User: Which surface of the target, a cupin type-2 domain-containing protein, does this 94-residue minibinder cover?

The target sequence is MADSDPKAALQRGRFDIGVIAAALPDSATTMLVDTYLTDRPAASARVFRVYRPTPAHYHAGCDEYLYVLSGRGTFWIGDASDEAEFGPGQLLFFERGVVHALPRLIEEPVVFLSVDTPRRAPTDVIFVDPATGTAESFMARNATGSDPA

The starting binder is SIAAGMSDAELKAEYEELSKRVIKRWKEVDAKYEKELDAAEAAGSVKAVAAARVKKSQERNELMKEIGERALELELTKKQFAEWSKPLEEALIQ

Structure prediction before any mutation:
């Protein structure tokens, strides 16, 4: 079942998440910067840093697990009035089809270990308010940060 | 806009042309960083391995940026974008 070279499997199977998180840039014009650890049909894993609040959105085809590696902020699931804080060591779970947001970043750097299951198609991000984003603009890294003038 | 006056067939051709170039460049990025990761691992540098992973992802993300920008430029509908992106999505699986 494992078709990979044993050496290659070792390099792909062990990740120093803390060092990877520290290697993410100190600033960015995009909503987030990520690094895929694995990207397979059954699930994919990333380490990513958030630089801006995440507006209300959902994913139609995957569940999303976010483990808080560092930082603090707020989130809500399903209902904006249920906004609560997150912090290191906590796991946030966003079921497919359920609207969620990260409206505030309180203490930076805000960095997550993220698992999507099954794999998220790049097109699978649906913003509740199209003025806050689309799959296309998210892939283009949200036009509000990409054109300085 | 560029999209005004283009047929569905013309829009699809434009999007697929970029998608093919992105798939090729994606494979080139992967091959480049496979070598860089091997060298960093052989050197025993945990920091160099992490830096190479971040750079690889940044270069991959620049390619996805090109796709998103083109879809916006061509004013693709949600249906067109989802349907016409399937070959790209399949090709990008690790």
């Amino acid at each position: 079942m494992a078709d990979s070279d044993p050496k290659a499997a070792l390099q792909r199977g062990r990740f120093d998440i803390g060092v990877i998180a520290a290697a993410l840039p100190d600033s960015a014009t995009t909503m987030l910067v990520d690094t895929y650890l694995t990207d397979r049909p059954a699930a994919s894993a990333r380490v990513f840093r958030v630089y801006r609040p995440t507006p209300a959105h959902y994913h139609a085809g995957c569940d999303e697990y976010l483990y808080v590696l560092s930082g603090r902020g707020t989130f809500w699931i399903g209902d904006a009035s249920d906004e609560a804080e997150f912090g290191p060591g906590q796991l946030l779970f966003f079921e497919r089809g359920v609207v969620h947001a990260l409206p505030r970043l309180i203490e930076e750097p805000v960095v997550f270990l993220s698992v999507d299951t099954p794999r998220r198609a790049p097109t699978d991000v649906i913003f509740v308010d199209p003025a806050t984003g689309t799959a296309e603009s998210f892939m283009a890294r949200n036009a509000t940060g990409s054109d300085p003038a | 806009s560029i999209a005004a006056g283009m047929s569905d067939a013309e829009l699809k051709a434009e999007y697929e042309e970029l998608s093919k170039r992105v798939i090729k460049r994606w494979k080139e990025v992967d091959a480049k960083y496979e070598k860089e990761l091997d060298a960093a691992e052989a050197a025993g540098s945990v920091k160099a391995v992490a830096a190479a992973r971040v750079k690889k992802s940044q270069e991959r993300n620049e390619l996805m940026k090109e796709i998103g920008e083109r879809a916006l430029e061509l004013e693709l509908t949600k249906k067109q974008f989802a349907e016409w992106s399937k070959p790209l999505e399949e090709a990008l699986i690790q």

Reply: It covers a patch of helices, strand and loops, including the target's Phe15 to Ile20, Asp34 to Tyr36, Arg119 to Thr123 and Ala135 to Ala140. All structures and binding outcomes here come from computation, not measurement. Each variant is compared with the template, the best design so far.

User: Take S57Y with F81W. The binder's Ser57, in helix 2, touches the target's Thr35 and hydrogen-bonds to its Tyr36 backbone. Phe81, in helix 3, rests on the target's Thr123, Ala135, Glu136 and Met139.

Reply: The pair is expected to hurt. Trp81 keeps the same partners, while Tyr57 lies against Thr35 and Tyr36 without the hydrogen bond. That loss may matter, though either mutation could be responsible.

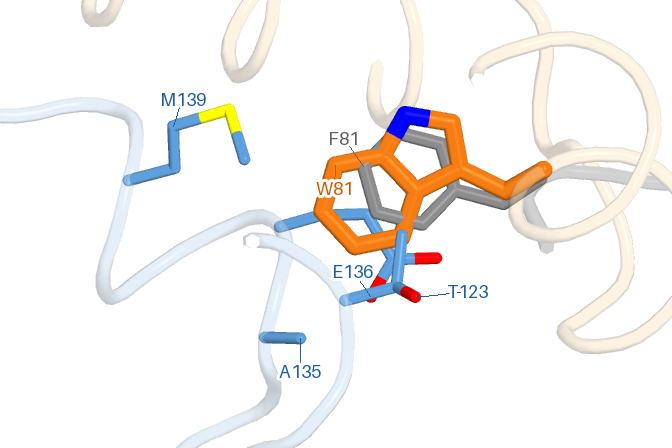
F81W beside the target's Thr123, Ala135, Glu136 and Met139, with the old side chain gray, the new one orange and target residues blue. Each close-up shows one of several predicted models, with close polar atoms joined by dashes; some don't hold up in repeat predictions, and the text doesn't count them.

User: What about D38F and G68F? Asp38 has no steady partner, and Gly68 grazes the target's Glu136, Met139 and Ala140.

Reply: They are expected to hurt badly, and no reliable binding arrangement emerges. Glycine lets a helix approach closely, so a ring at 68 may not fit.

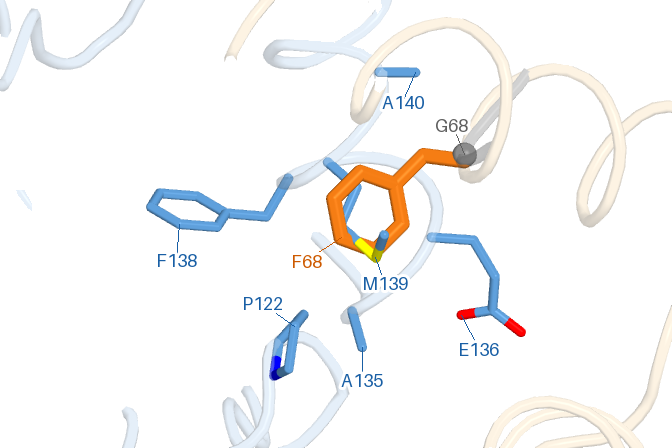
G68F laid onto the earlier pose, near the target's Glu136, Met139 and Ala140.

User: And R53E with F81E? Arg53 lies on the target's Phe15 and Ile20, and Phe81 on the patch around its Met139.

Reply: Expect these to hurt severely; the model cannot place the binder with confidence. Both put negative charge against nonpolar groups, and Glu81 might also repel the target's Glu136.

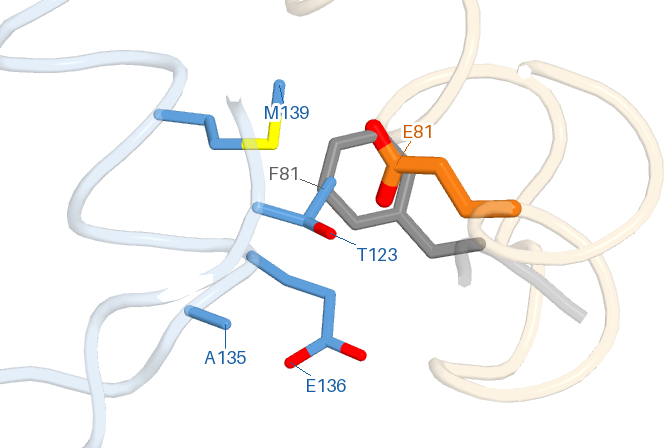
F81E with the target's Thr123, Ala135, Glu136 and Met139.

User: How about V49E with R53L? Val49 has no lasting contact, while Arg53 meets the target's Phe15 and Ile20.

Reply: This variant is expected to help, and becomes the template. Leu53 holds both partners and adds the target's Thr35, plausibly suiting this greasy spot better than a charged residue. Glu49 only brushes the target's Arg14. The binder's helix 1 also engages the target's Arg12, through Leu37 and salt bridges from Glu34 and Asp38.

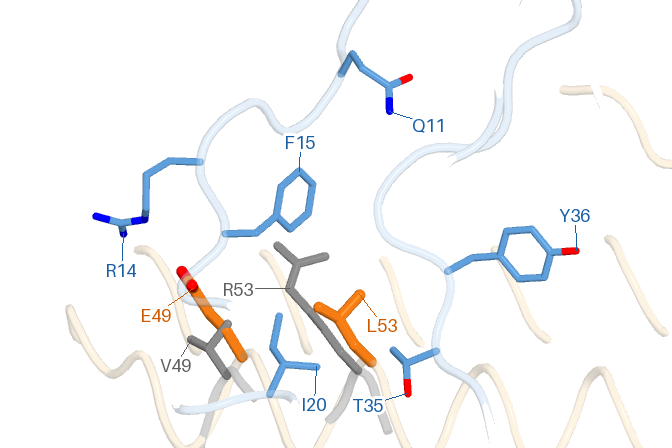
R53L and V49E near the target's Arg14, Phe15, Ile20 and Thr35.

User: What does M64I do? Met64 sits against the target's Met139.

Reply: It is expected to help, and is carried forward. Ile64 touches the target's Pro122 as well as Met139. Its stiffer, branched side chain probably fills the nonpolar space between them better.

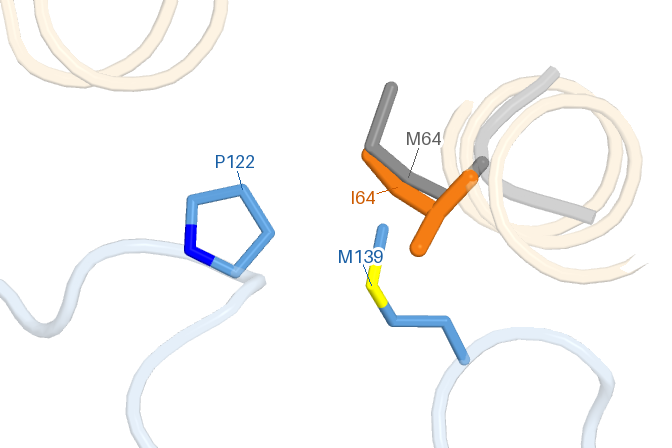
M64I with the target's Pro122 and Met139.

User: Consider N61Q, I64A and S85R. Asn61 hydrogen-bonds to the target's Asp34 and touches its Arg141, Ile64 meets its Pro122 and Met139, and Ser85 skims its Thr123.

Reply: Together they are expected to hurt greatly. Gln61 leaves Asp34 for the target's Ala143 to Gly145, Ala64 hardly reaches Met139, and Arg85 settles on Pro122 and Thr123. The binder's Arg60 also loses its salt bridge to the target's Asp39. Lost packing and polar anchors likely outweigh the gains.

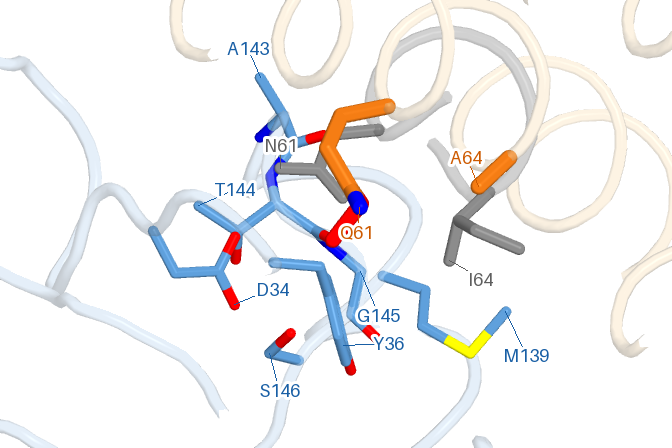
N61Q and I64A near the target's Asp34, Met139 and Ala143 to Gly145.

User: And L72N with I93L? Leu72 covers the target's Glu136 and Ser137, while Ile93, in the tail, touches its Arg119 and Ala121.

Reply: That combination is expected to hurt. Leu93 keeps its partners and adds a backbone hydrogen bond to Arg119, but Asn72 loses Ser137. Reduced nonpolar cover at 72 is a plausible cause.

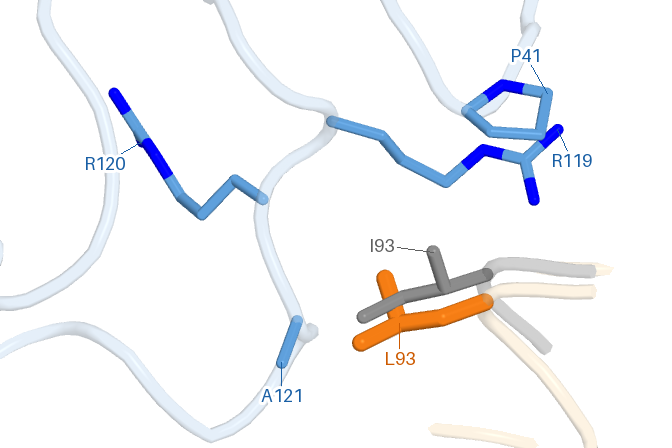
I93L beside the target's Arg119 and Ala121.

User: What of A50V and E62Q? Ala50 faces the target's Val19 and Ile20, and Glu62 has no regular partner.

Reply: They are expected to help, so both enter the template. Val50 offers the same neighbors more nonpolar surface, which may explain the gain, while Gln62 stays clear of the target. The binder's Leu92 and Ile93 also gain backbone hydrogen bonds to the target's Arg119, though Leu53 slips off Ile20.

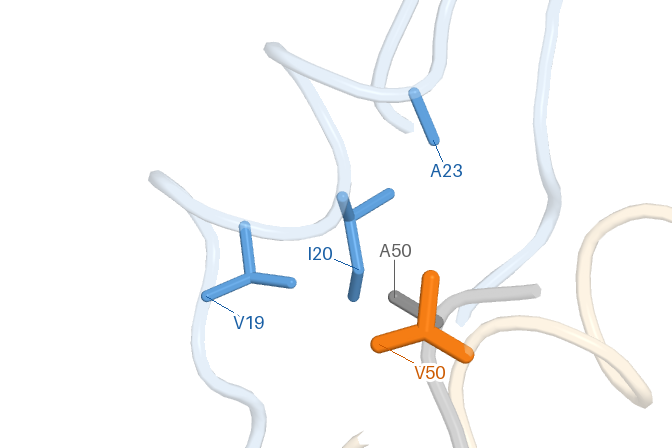
A50V with the target's Val19, Ile20 and Ala23.

User: What happens with D8E and K32E? Neither helix 1 residue steadily touches the target.

Reply: They are expected to hurt a great deal. Neither glutamate finds a target partner, and the contacts do not explain the result.

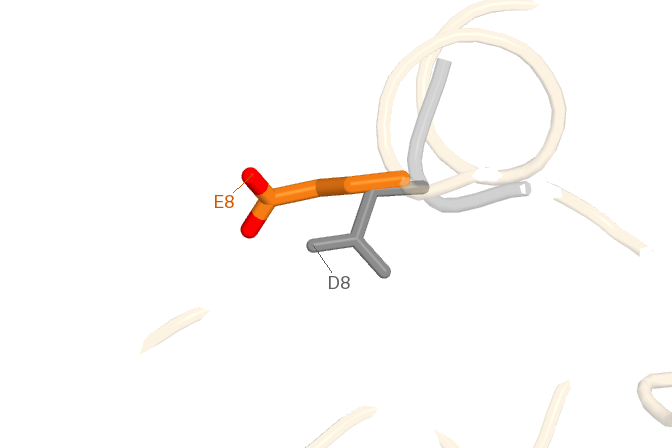
D8E, with no target residue close enough to draw.

User: Take E41R, L53V and L92Q. Glu41 touches the target's Gln11 and Leu53 its Phe15. Leu92 rests on its Pro122 and makes a backbone hydrogen bond to its Arg119.

Reply: The set is expected to hurt heavily. Arg41 just grazes the target's Leu10 and Gly13, Val53 stays on Phe15, and Gln92 bonds to Arg119 but leaves Pro122. The binder's Glu34, Leu37 and Asp38 all release the target's Arg12, perhaps because Arg41 brings positive charge nearby.

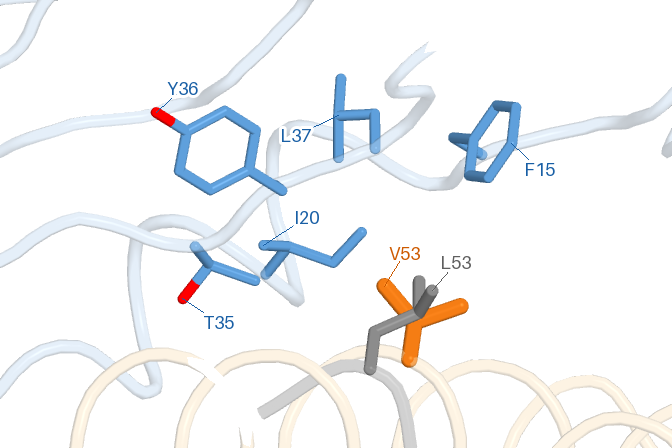
L53V near the target's Phe15, Ile20 and Thr35.

User: How do L53Q, K65Y and Q94M fare? Leu53 touches the target's Phe15 and Lys65 its Ala140, while Gln94 has a backbone hydrogen bond to its Arg119.

Reply: These are expected to hurt sharply. The binder shifts, with Gln53 abandoning Phe15 to hydrogen-bond to the target's Thr35 and Tyr36 backbone. Tyr65 and Met94 make only glancing contact, and the hold on the target's Arg12 disappears. The new polar bonds apparently cannot repay these losses.

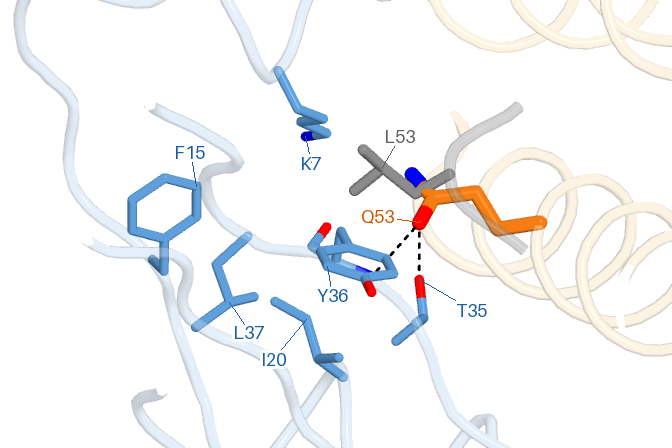
L53Q near the target's Phe15, Thr35 and Tyr36.

User: And V46E alone? Val46 only brushes the target's Asp16.

Reply: It is expected to make no real difference, and the template stands. Glu46 sits near the like charge of Asp16, but water may screen the repulsion.

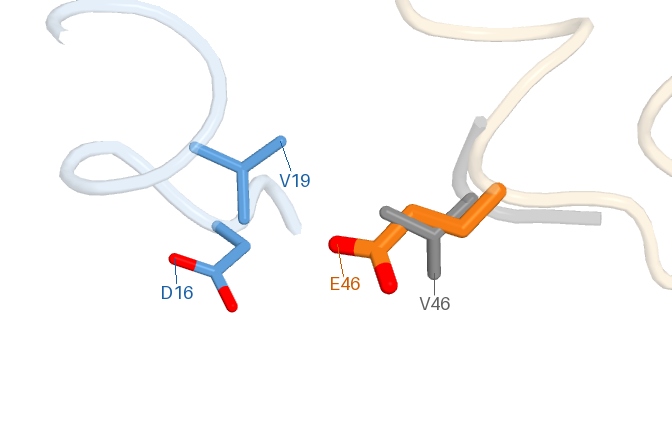
V46E with the target's Asp16 and Val19.

User: What about S85N with L92G? Ser85 skims the target's Thr123, and Leu92 contacts its Arg119 and Pro122.

Reply: Expect the pair to hurt. Asn85 leans on Thr123, but Gly92 scarcely touches the target, and the binder's Ile64 also loses Pro122. Leaving that proline less covered may be the cost.

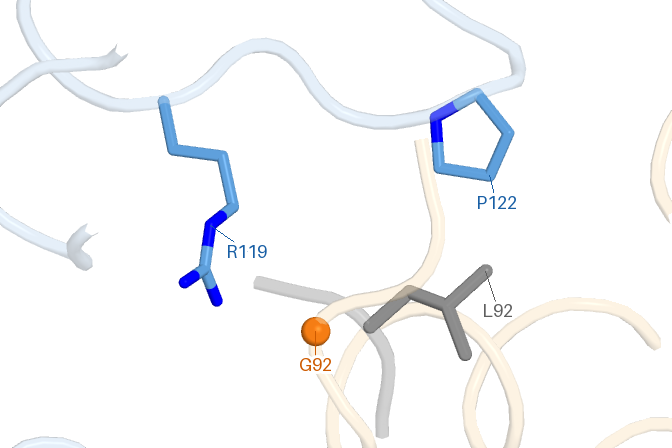
L92G with the target's Arg119 and Pro122.

User: Suppose V46E and L92G come with Q94L. Val46 brushes the target's Asp16, Leu92 lies on its Pro122, and both Leu92 and Gln94 make backbone hydrogen bonds to its Arg119.

Reply: This trio is expected to help, and forms the new template. Glu46 again sits near Asp16, Gly92 keeps the bond to Arg119, and Leu94 covers the target's Pro122 and Thr123. Since V46E alone is neutral, the tail is the likely source: flexible glycine may let Leu94 take over the packing on Pro122.

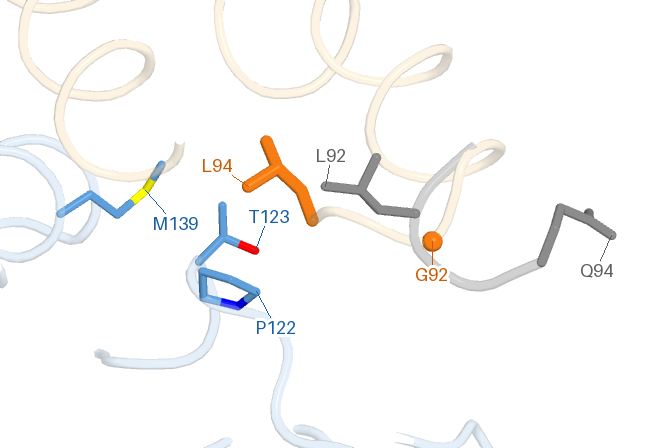
Q94L and L92G, with the old binder laid onto the new pose, near the target's Pro122, Thr123 and Met139.

User: Consider D38N, L53Y and S57G. Asp38 forms a salt bridge with the target's Arg12, Leu53 touches its Phe15, and Ser57 meets its Thr35 and Tyr36 backbone.

Reply: They are expected to hurt. Tyr53 keeps Phe15 and adds a backbone hydrogen bond with Thr35, but Asn38 gives up the salt bridge and Gly57 the bond to Tyr36. Those losses could account for it, and glycine may also loosen the helix.

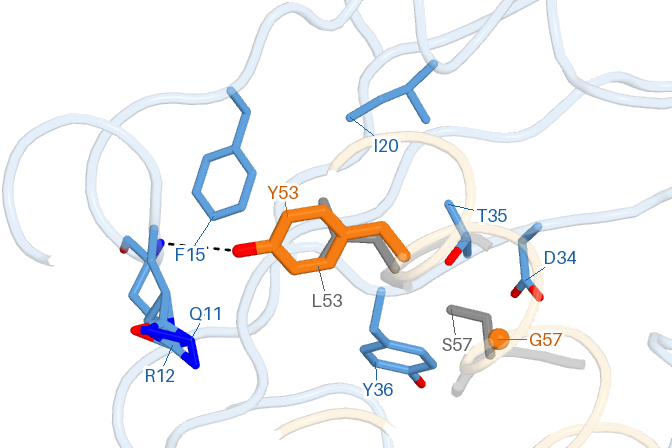
L53Y and S57G near the target's Phe15, Thr35 and Tyr36.

User: And E34A with G68H? Glu34 pairs with the target's Arg12, while Gly68 lies just off its Glu136, Met139 and Ala140.

Reply: The pair is expected to hurt drastically, leaving no trustworthy model of the complex. Ala34 cannot form a salt bridge, and histidine, like phenylalanine earlier, may be too bulky at 68.

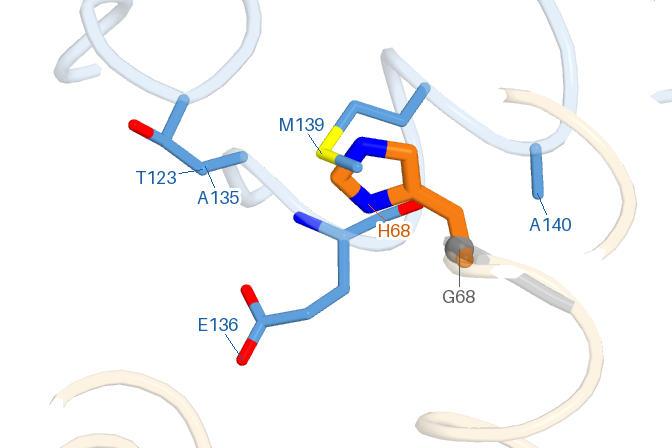
G68H laid onto the earlier pose, near the target's Glu136, Met139 and Ala140.

User: How about S57N with K79E? Ser57 touches the target's Thr35 and bonds to its Tyr36 backbone, and Lys79 has no steady partner.

Reply: These are expected to hurt. Asn57 preserves the hydrogen bond and adds packing on Tyr36, while Glu79 stays unpaired. However, the binder's Arg60 loses its salt bridge to the target's Asp39, so the larger residue may unsettle its surroundings.

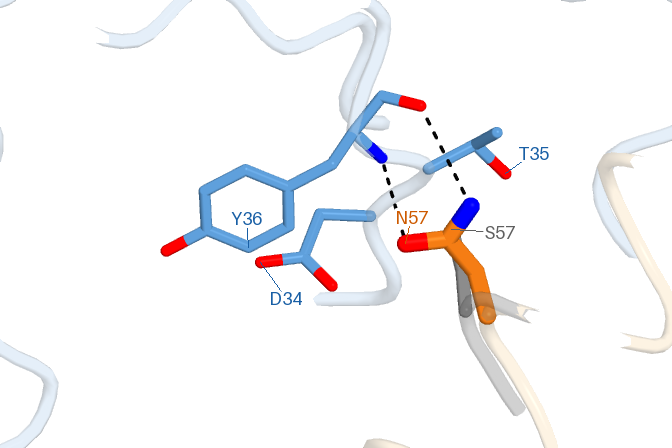
S57N with the target's Asp34, Thr35 and Tyr36.

User: Which design comes out best, then?

Reply: The one carrying V46E, V49E, A50V, R53L, E62Q, M64I, L92G and Q94L. Its modelled interface is confident, and it is predicted to bind far better than the start.

Its sequence is SIAAGMSDAELKAEYEELSKRVIKRWKEVDAKYEKELDAAEAAGSEKAEVAALVKKSQERNQLIKEIGERALELELTKKQFAEWSKPLEEAGIL

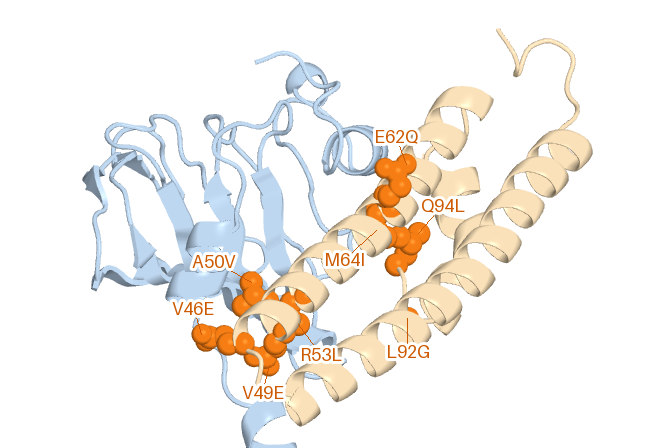
The final complex, with the target pale blue, the binder pale orange and side chains that differ from the start as orange spheres.

User: So what does this target want from a binder?

Reply: The predictions favor nonpolar side chains on its hydrophobic spots: the binder's Val50 on the target's Ile20, Leu53 on Phe15, Ile64 between Pro122 and Met139, Leu72 on Glu136 and Ser137, Phe81 by Met139, and Leu94 on Pro122 and Thr123.

They also favor polar anchors around that packing. The binder's acidic Glu34 and Asp38 hold the target's Arg12, small Ser57 bonds to the Tyr36 backbone, Arg60 pairs with Asp39, Asn61 bonds to Asp34, and the tail backbone meets Arg119.

The predictions argue against bulk at binder position 68, acidic residues at 53 and 81, shrinking 64, replacing Ser57, and positive charge near the target's Arg12. Of the favored mutations, only M64I is isolated, so most of these preferences are inferred from combinations.